Sequence changes in a minibinder against an Acetobacteraceae Rrf2 family transcriptional regulator

Target sequence: MRLLASTDFALRILLKLGEDPARQLSTEELSAGIGVPRNHVQKIVQYLATAGLVRTQRGARGGVTLARPASEIRIGAVVRRLEAGQALVECFRADGGACCFSPTCRLAGTLGDAREAFMAVLDRTSLAACLTPLQHFVDDGPL

Starting binder sequence: SSEAAFRRAFRAAYRAARARYPPGERNDAYNEFMDLFRRRLPGADDDDVYFRAMNLFYEEWDQ

Folding the sequences together gives this model.
Amino acid sequence: MRLLASTDFALRILLKLGEDPARQLSTEELSAGIGVPRNHVQKIVQYLATAGLVRTQRGARGGVTLARPASEIRIGAVVRRLEAGQALVECFRADGGACCFSPTCRLAGTLGDAREAFMAVLDRTSLAACLTPLQHFVDDGPL
Amino acid sequence: SSEAAFRRAFRAAYRAARARYPPGERNDAYNEFMDLFRRRLPGADDDDVYFRAMNLFYEEWDQ
Repeated sequence: MRLLASTDFALRILLKLGEDPARQLSTEELSAGIGVPRNHVQKIVQYLATAGLVRTQRGARGGVTLARPASEIRIGAVVRRLEAGQALVECFRADGGACCFSPTCRLAGTLGDAREAFMAVLDRTSLAACLTPLQHFVDDGPL
Repeated sequence: SSEAAFRRAFRAAYRAARARYPPGERNDAYNEFMDLFRRRLPGADDDDVYFRAMNLFYEEWDQ
């Protein structure tokens, strides 16, 4: 199972904003911080704002912040939204695909259960649980 | 169909960017790709179309 690039970039943006939630970041700062082209960041930020996950401020000194506390943002909710319309196998497609086993396939049921198990982990995981504490340089001890 | 139009615009823009940029210049290649794709496909800025083209570009480029 493989996440889309748009999902990956969206999660990186949310993690970056969560590191210091009081600080507004420009799309330029986000682009530099996560290694994603600025026009992607702009488009994904616009999408996340529409979803109520980030807040944007207009103007030349505009910036982006989380719209909700990181503890209230579920990773699974973000992934479900951005992965909408992706089928794990052909028979999960909206058109039913071309699978000759589709009406009676027990494997499709098992794969559906596996996908929901994957999503269940993400659904119970908050953005806050994924944040790395501000790191200090660790003393090397013997050195 | 709209699907066929998407596929034609994507392939033409991707081929052009692939011919001009080495694998290590992905961001520059993407910028050229998206500029060409937007010229070839009305509605390329719609979110569904934009994200689909972006996701497919990164999938193809990294292979």

All structures and binding outcomes described here were computed, and none was measured.

1. After A29G, the binder was predicted to bind more tightly than the starting design. Neither alanine nor glycine at this helix 2 position made lasting contact with the target, so the contacts did not explain the gain. The variant became the current lead.

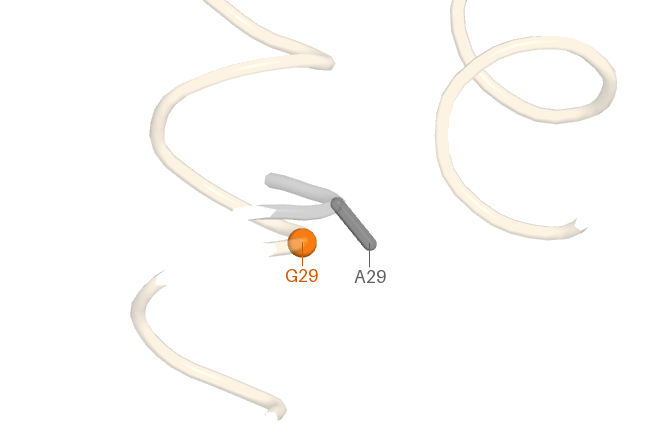
Close-up of A29G, with the old side chain in gray and the new in orange; target residues, blue in these close-ups, lie too far away to be drawn here. These views use one predicted model apiece and draw its polar contacts as dashes; the text counts only contacts that most of the models share.

2. The predicted outcome for N55S, against the current lead, was a large loss. Asn55, in helix 3, had rested against target Leu4 and hydrogen-bonded to Ser6 and to the backbone of Ala5 and Ser6. The serine variant could not be placed reliably on the target. Serine is polar but shorter, and probably could not reproduce the bonds of the amide. Asn55 was retained.

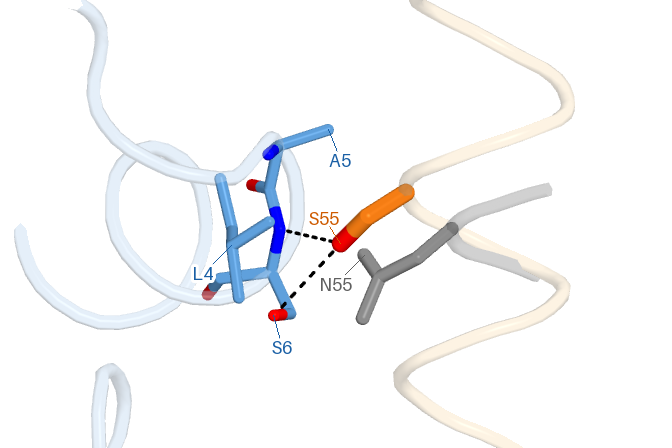
Close-up of N55S with target Leu4, Ala5 and Ser6.

3. Relative to the current lead, Y50F was predicted to disfavor complex formation. Tyr50, in helix 3, had hydrogen-bonded to target His40 and the Asn39 backbone while lying against His40 and Lys43. Phenylalanine kept only the Lys43 contact, and binder Met54 shifted from target Phe9 to Ile44. The hydroxyl, which phenylalanine lacks, appeared to anchor the ring at this polar patch. Tyr50 stayed.

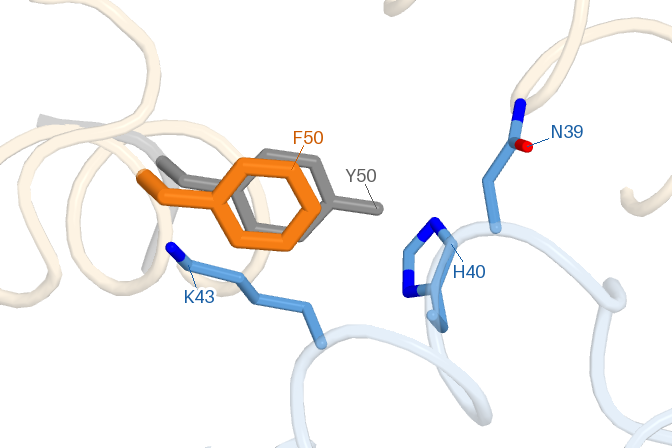
Close-up of Y50F with target Asn39, His40 and Lys43.

4. With Y14F, the binder was expected to bind about as strongly as the current lead. This helix 1 position did not engage the target with either ring. Binder Phe51 gained a contact with target Ser6, and Met54 with Ile44, without evident benefit. The change was not carried forward.

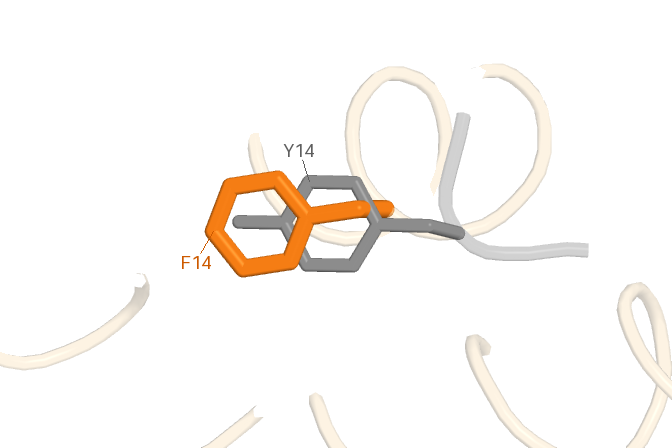
Close-up of Y14F, with no target residue near enough to be drawn.

5. Binding was modelled for F51Q, which hurt it severely. Phe51, in helix 3, had nestled against target Lys43, Ile44 and Tyr47, whereas the glutamine variant had no dependable bound arrangement. A flexible polar amide was probably a poor substitute for a broad nonpolar ring on this largely hydrophobic surface. The change was rejected.

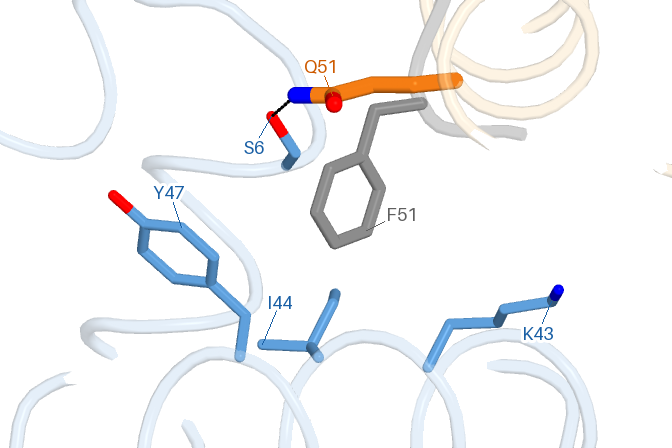
Close-up of F51Q with target Ser6, Lys43, Ile44 and Tyr47.

6. The D45Y variant was dropped, as it was predicted to bind worse than the current lead. Asp45, in the loop before helix 3, had hydrogen-bonded through its backbone to target Lys43. With tyrosine, the position of the binder on the target became uncertain. Because the bond came from the main chain, aspartate may have helped indirectly, by shaping the loop or supplying negative charge near the lysine.

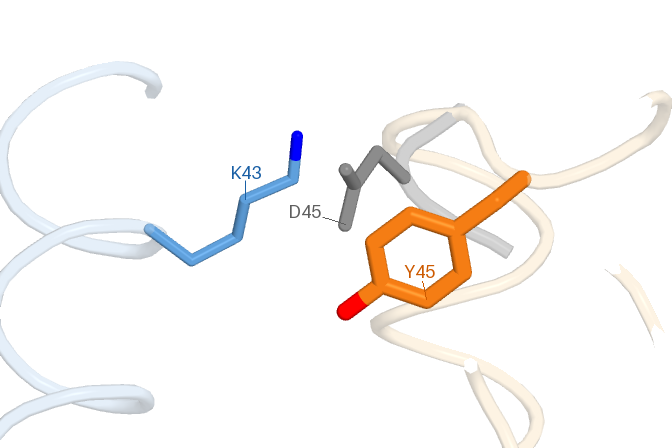
Close-up of D45Y near target Lys43, with the variant laid onto the pose of the earlier design.

7. After D45V, the binder was likewise predicted to bind more loosely. Valine lost the backbone bond to target Lys43 and formed no stable replacement. Elsewhere, binder Phe51 reached target Ser6, and binder Arg26 approached the similarly charged target Arg12. Both substitutes for Asp45 were uncharged and more hydrophobic, consistent with a preference for a small acidic residue in this loop. Asp45 was kept.

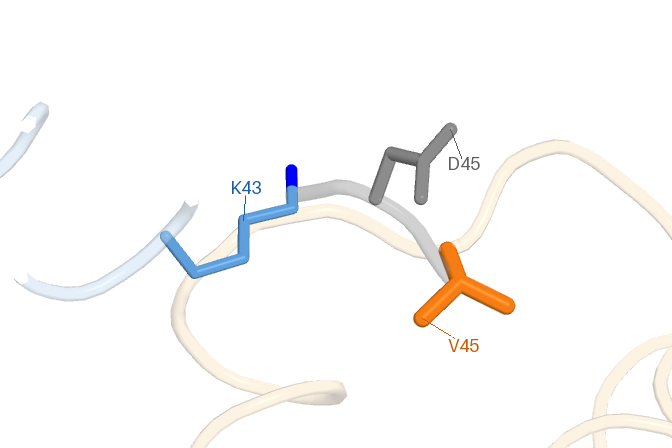
Close-up of D45V with target Lys43.

8. For N31F, the computed outcome against the current lead was a loss. Asn31, in helix 2, had only grazed target Pro37, and phenylalanine made fuller contact with it. However, binder Asn27 lost its own contact with Pro37, and Tyr50 lost its bond to the target Asn39 backbone. Aromatic rings often pair well with proline, but this one may have displaced its neighbors. The change was discarded.

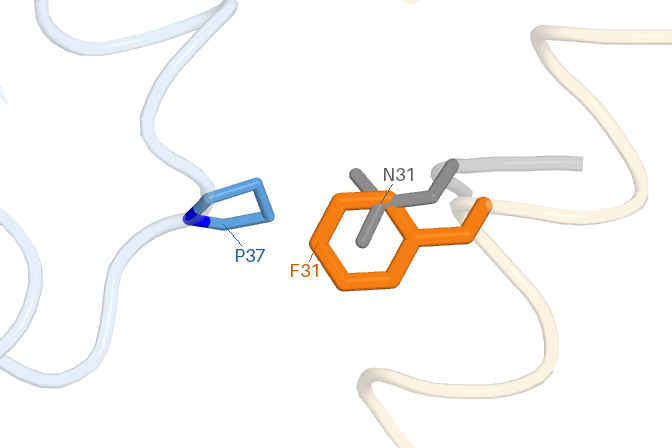
Close-up of N31F with target Pro37.

9. N55R was predicted to disfavor complex formation strongly relative to the current lead. No trustworthy complex emerged once arginine replaced the asparagine that had met target Leu4, Ala5 and Ser6. Arginine can donate hydrogen bonds but is long and charged. Together with the serine result, this suggested that the site required the particular reach and geometry of asparagine, which was retained.

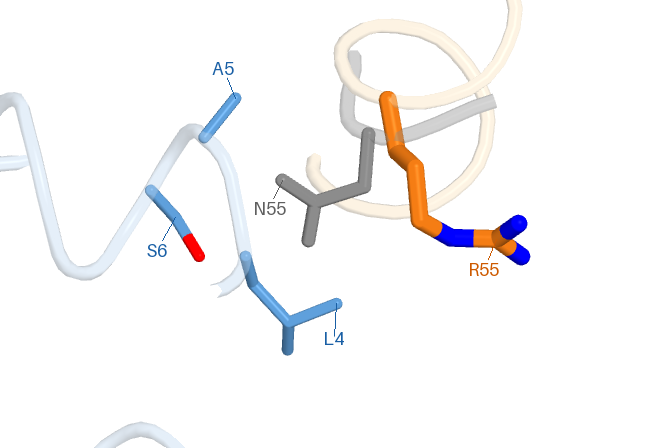
Close-up of N55R with target Leu4, Ala5 and Ser6.

10. With Y58F, the binder was expected to bind less strongly than the current lead. Tyr58, in helix 3, had lain against target Ala5, Phe9 and His40 and hydrogen-bonded to His40. The phenylalanine variant could not be docked with confidence. Since only the hydroxyl was removed, its bond to the histidine probably helped to position the binder. Tyr58 stayed.

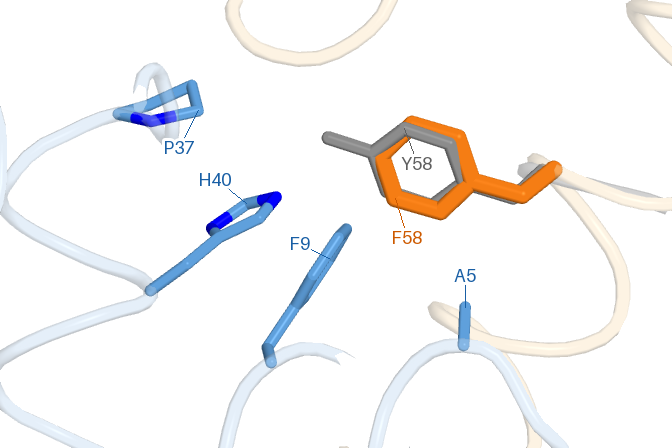
Close-up of Y58F with target Ala5, Phe9, Pro37 and His40.

11. Binding was computed for M34Y, which helped it. Neither residue at this helix 2 position touched the target consistently. Binder Tyr50 came to rest against target Asn39 but lost its bond to that residue's backbone. Binder Asn27 also left target Pro37, and Tyr30 lost its hydrogen bond to target His40. These shifts did not readily account for the gain, which may have arisen within the binder. The variant became the current lead.

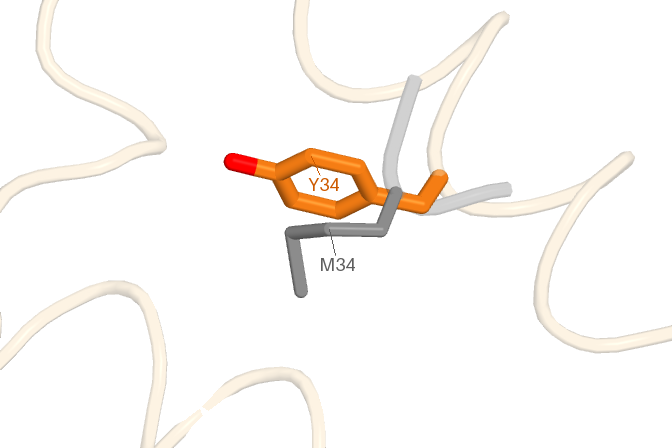
Close-up of M34Y, with no target residue within drawing range.

12. The Y30W variant was predicted to bind far better and was kept as the current lead. Tyr30, in helix 2, had been in contact with target His40 alone. Tryptophan spanned Pro37 and His40 and hydrogen-bonded to Asn39. In addition, binder Tyr50 formed a hydrogen bond to target Asn39, and Met54 reached target Ile44. The broad indole appeared to fit this surface better than the phenol had.

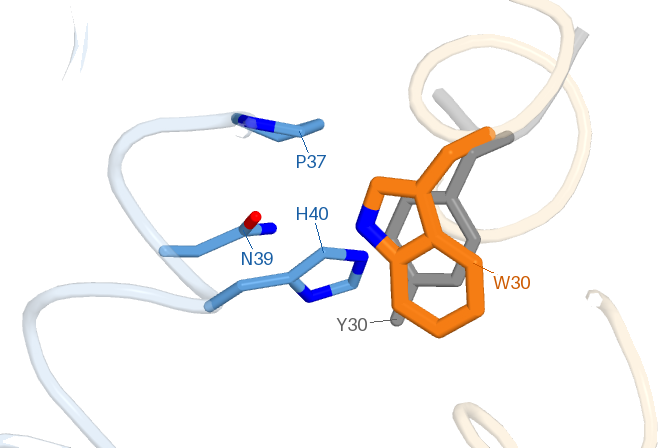
Close-up of Y30W with target Pro37, Asn39 and His40.

13. After A4E, the binder was predicted to bind much as before. This helix 1 position stayed clear of the target with either side chain, so the added negative charge had no evident partner there. The current lead was unchanged.

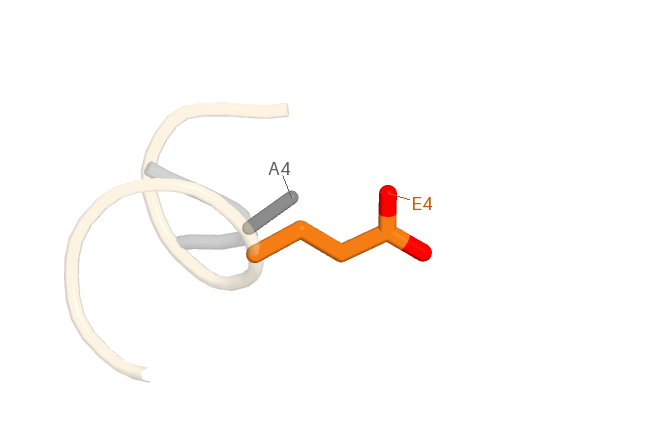
Close-up of A4E, with no target residue close enough to appear.

14. The modelled outcome for W30L, against the current lead, was a large loss. Leucine still touched target Pro37 and His40 but could not hydrogen-bond to Asn39. Binder Tyr50 lost its hold on Asn39 and its bond to the His40 backbone. New contacts of binder Asn27 and Asn31 with target Pro37, and of Asn27 with the Gly35 backbone, did not compensate. Hydrophobicity alone seemed insufficient at position 30, and tryptophan was retained.

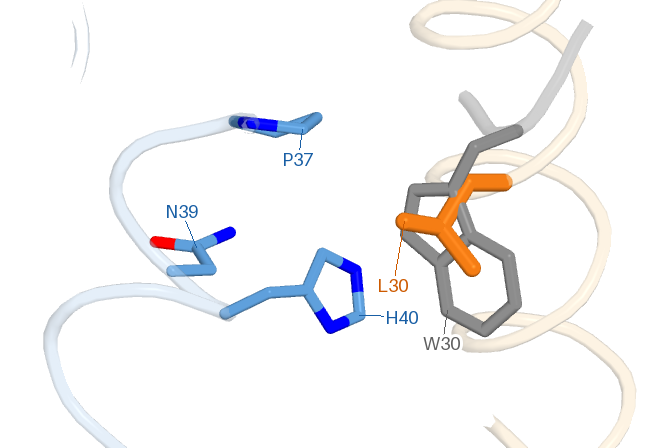
Close-up of W30L with target Pro37, Asn39 and His40.

15. Relative to the current lead, W30E was predicted to disfavor complex formation. Glutamate kept the contact with target Pro37 but lost those with Asn39 and His40, while binder Asn27, Asn31 and Tyr50 rearranged as they had with leucine. A flexible acid probably could not replace the flat ring against the histidine, although the contacts did not explain why it cost less than leucine. The change was rejected.

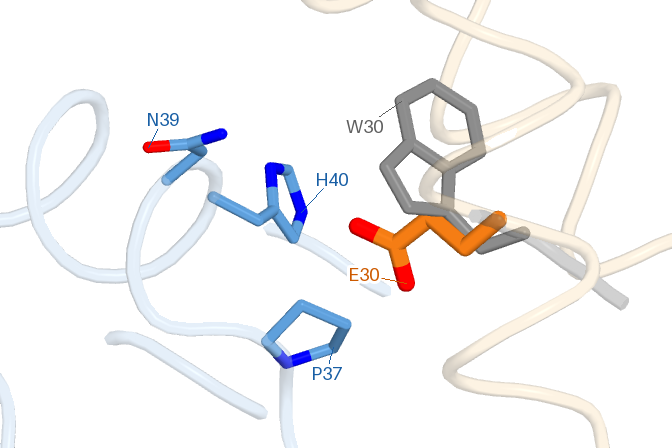
Close-up of W30E with target Pro37, Asn39 and His40.

16. With W30F, the binder was expected to bind about as strongly as the current lead. Phenylalanine touched only target His40. Binder Asn27 took up Pro37 and bonded to the Gly35 backbone, and binder Arg26 neared target Arg12. Binder Tyr50 lost its hydrogen bond to Asn39, and Met54 left Ile44. An aromatic ring against His40 thus seemed to matter more than the bond from tryptophan to Asn39. The contacts left unclear why tyrosine had done less well, although its hydroxyl may have been poorly accommodated. Trp30 was kept.

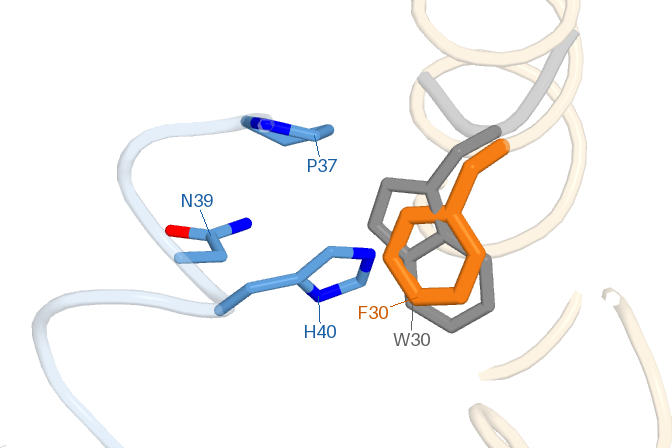
Close-up of W30F with target Pro37, Asn39 and His40.

17. Binding was modelled for N55S again, now in the current lead carrying Tyr34 and Trp30, and the change hurt it greatly. Serine merely brushed target Leu4 and made none of the hydrogen bonds to Ala5 and Ser6. Binder Phe51 also lost contact with target Tyr47. The intervening gains had apparently not relaxed the need for Asn55, which stayed.

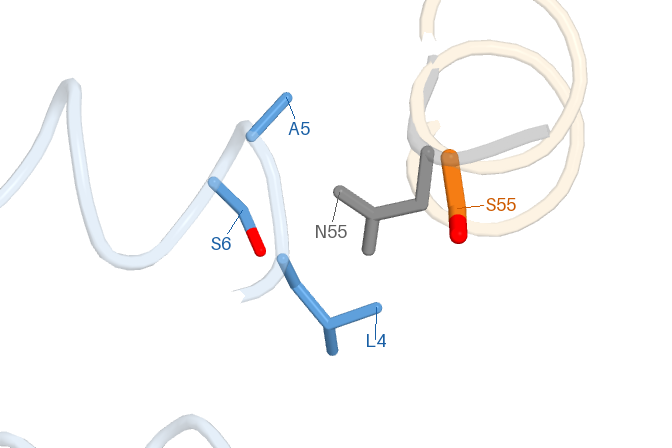
Close-up of N55S in the later design, with target Leu4, Ala5 and Ser6.

18. The Y58M variant was predicted to bind far worse than the current lead and was dropped. Methionine preserved the contacts with target Ala5, Phe9 and His40 but not the hydrogen bond to His40. As with phenylalanine, nonpolar bulk did not seem to replace the hydroxyl, and losing the rigid ring may have added to the penalty.

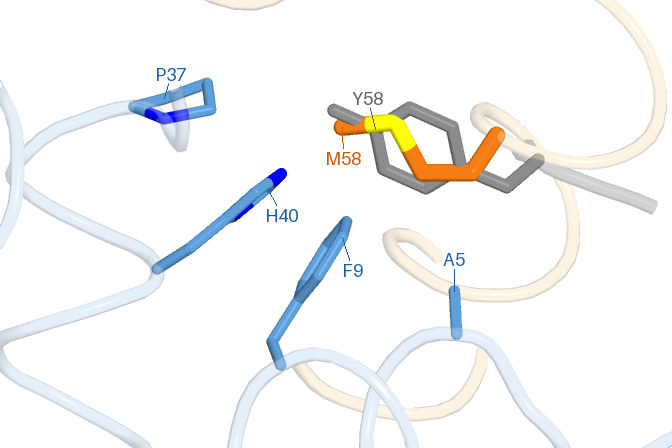
Close-up of Y58M with target Ala5, Phe9, Pro37 and His40.

19. After P22G, the binder was predicted to bind more tightly than the current lead. Neither residue, in the loop preceding helix 2, engaged the target. Nearby, binder Asn27 gained a contact with target Pro37 and a hydrogen bond to the Gly35 backbone, while binder Arg26 moved close to target Arg12 despite their like charges. A more flexible loop may have let the start of helix 2 settle against the target. The change was carried forward.

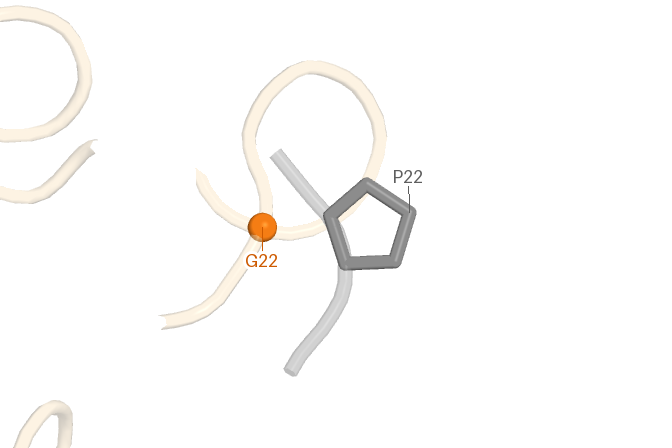
Close-up of P22G, with no target residue near enough to be shown.

The best design overall combined P22G/A29G/Y30W/M34Y. It was predicted to bind far better than the starting design, with a confidently modelled interface.

Final binder sequence: SSEAAFRRAFRAAYRAARARYGPGERNDGWNEFYDLFRRRLPGADDDDVYFRAMNLFYEEWDQ

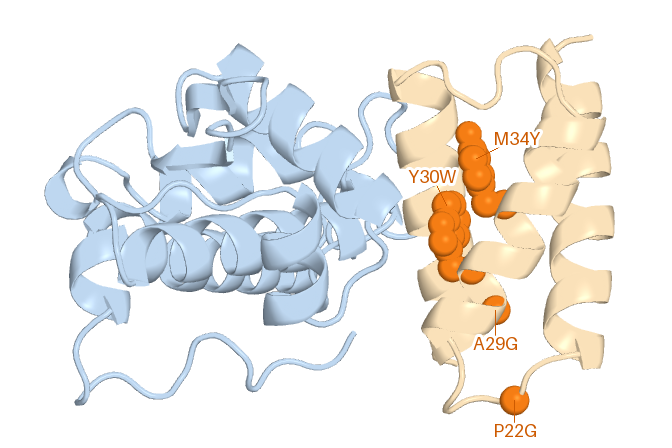
The whole final complex, with the target in pale blue, the binder in pale orange and the side chains that differ from the start as orange spheres.

The predictions favored a binder that surrounded target His40 with aromatic side chains. Tyr50 and Tyr58 each appeared to need the hydroxyl that bonded to this histidine, while position 30 was best served by tryptophan, with phenylalanine about equal. They also favored the nonpolar ring of Phe51 against target Ile44 and Tyr47, the amide of Asn55 against target Ala5 and Ser6, and Asp45 in the loop beside target Lys43. Binder Met54 lay against target Ser6, Phe9, His40 and Ile44, and binder Asp47 and Asp62 formed salt bridges with target Lys43 and Arg2, respectively, but these positions were never varied. Glycine at 22 and 29 and tyrosine at 34 were favored without touching the target. The predictions argued against leucine, glutamate or tyrosine in place of Trp30, phenylalanine at 31, valine or tyrosine at 45, a polar amide at 51, a shorter or a long charged residue at 55, and loss of the hydroxyl at 50 or 58.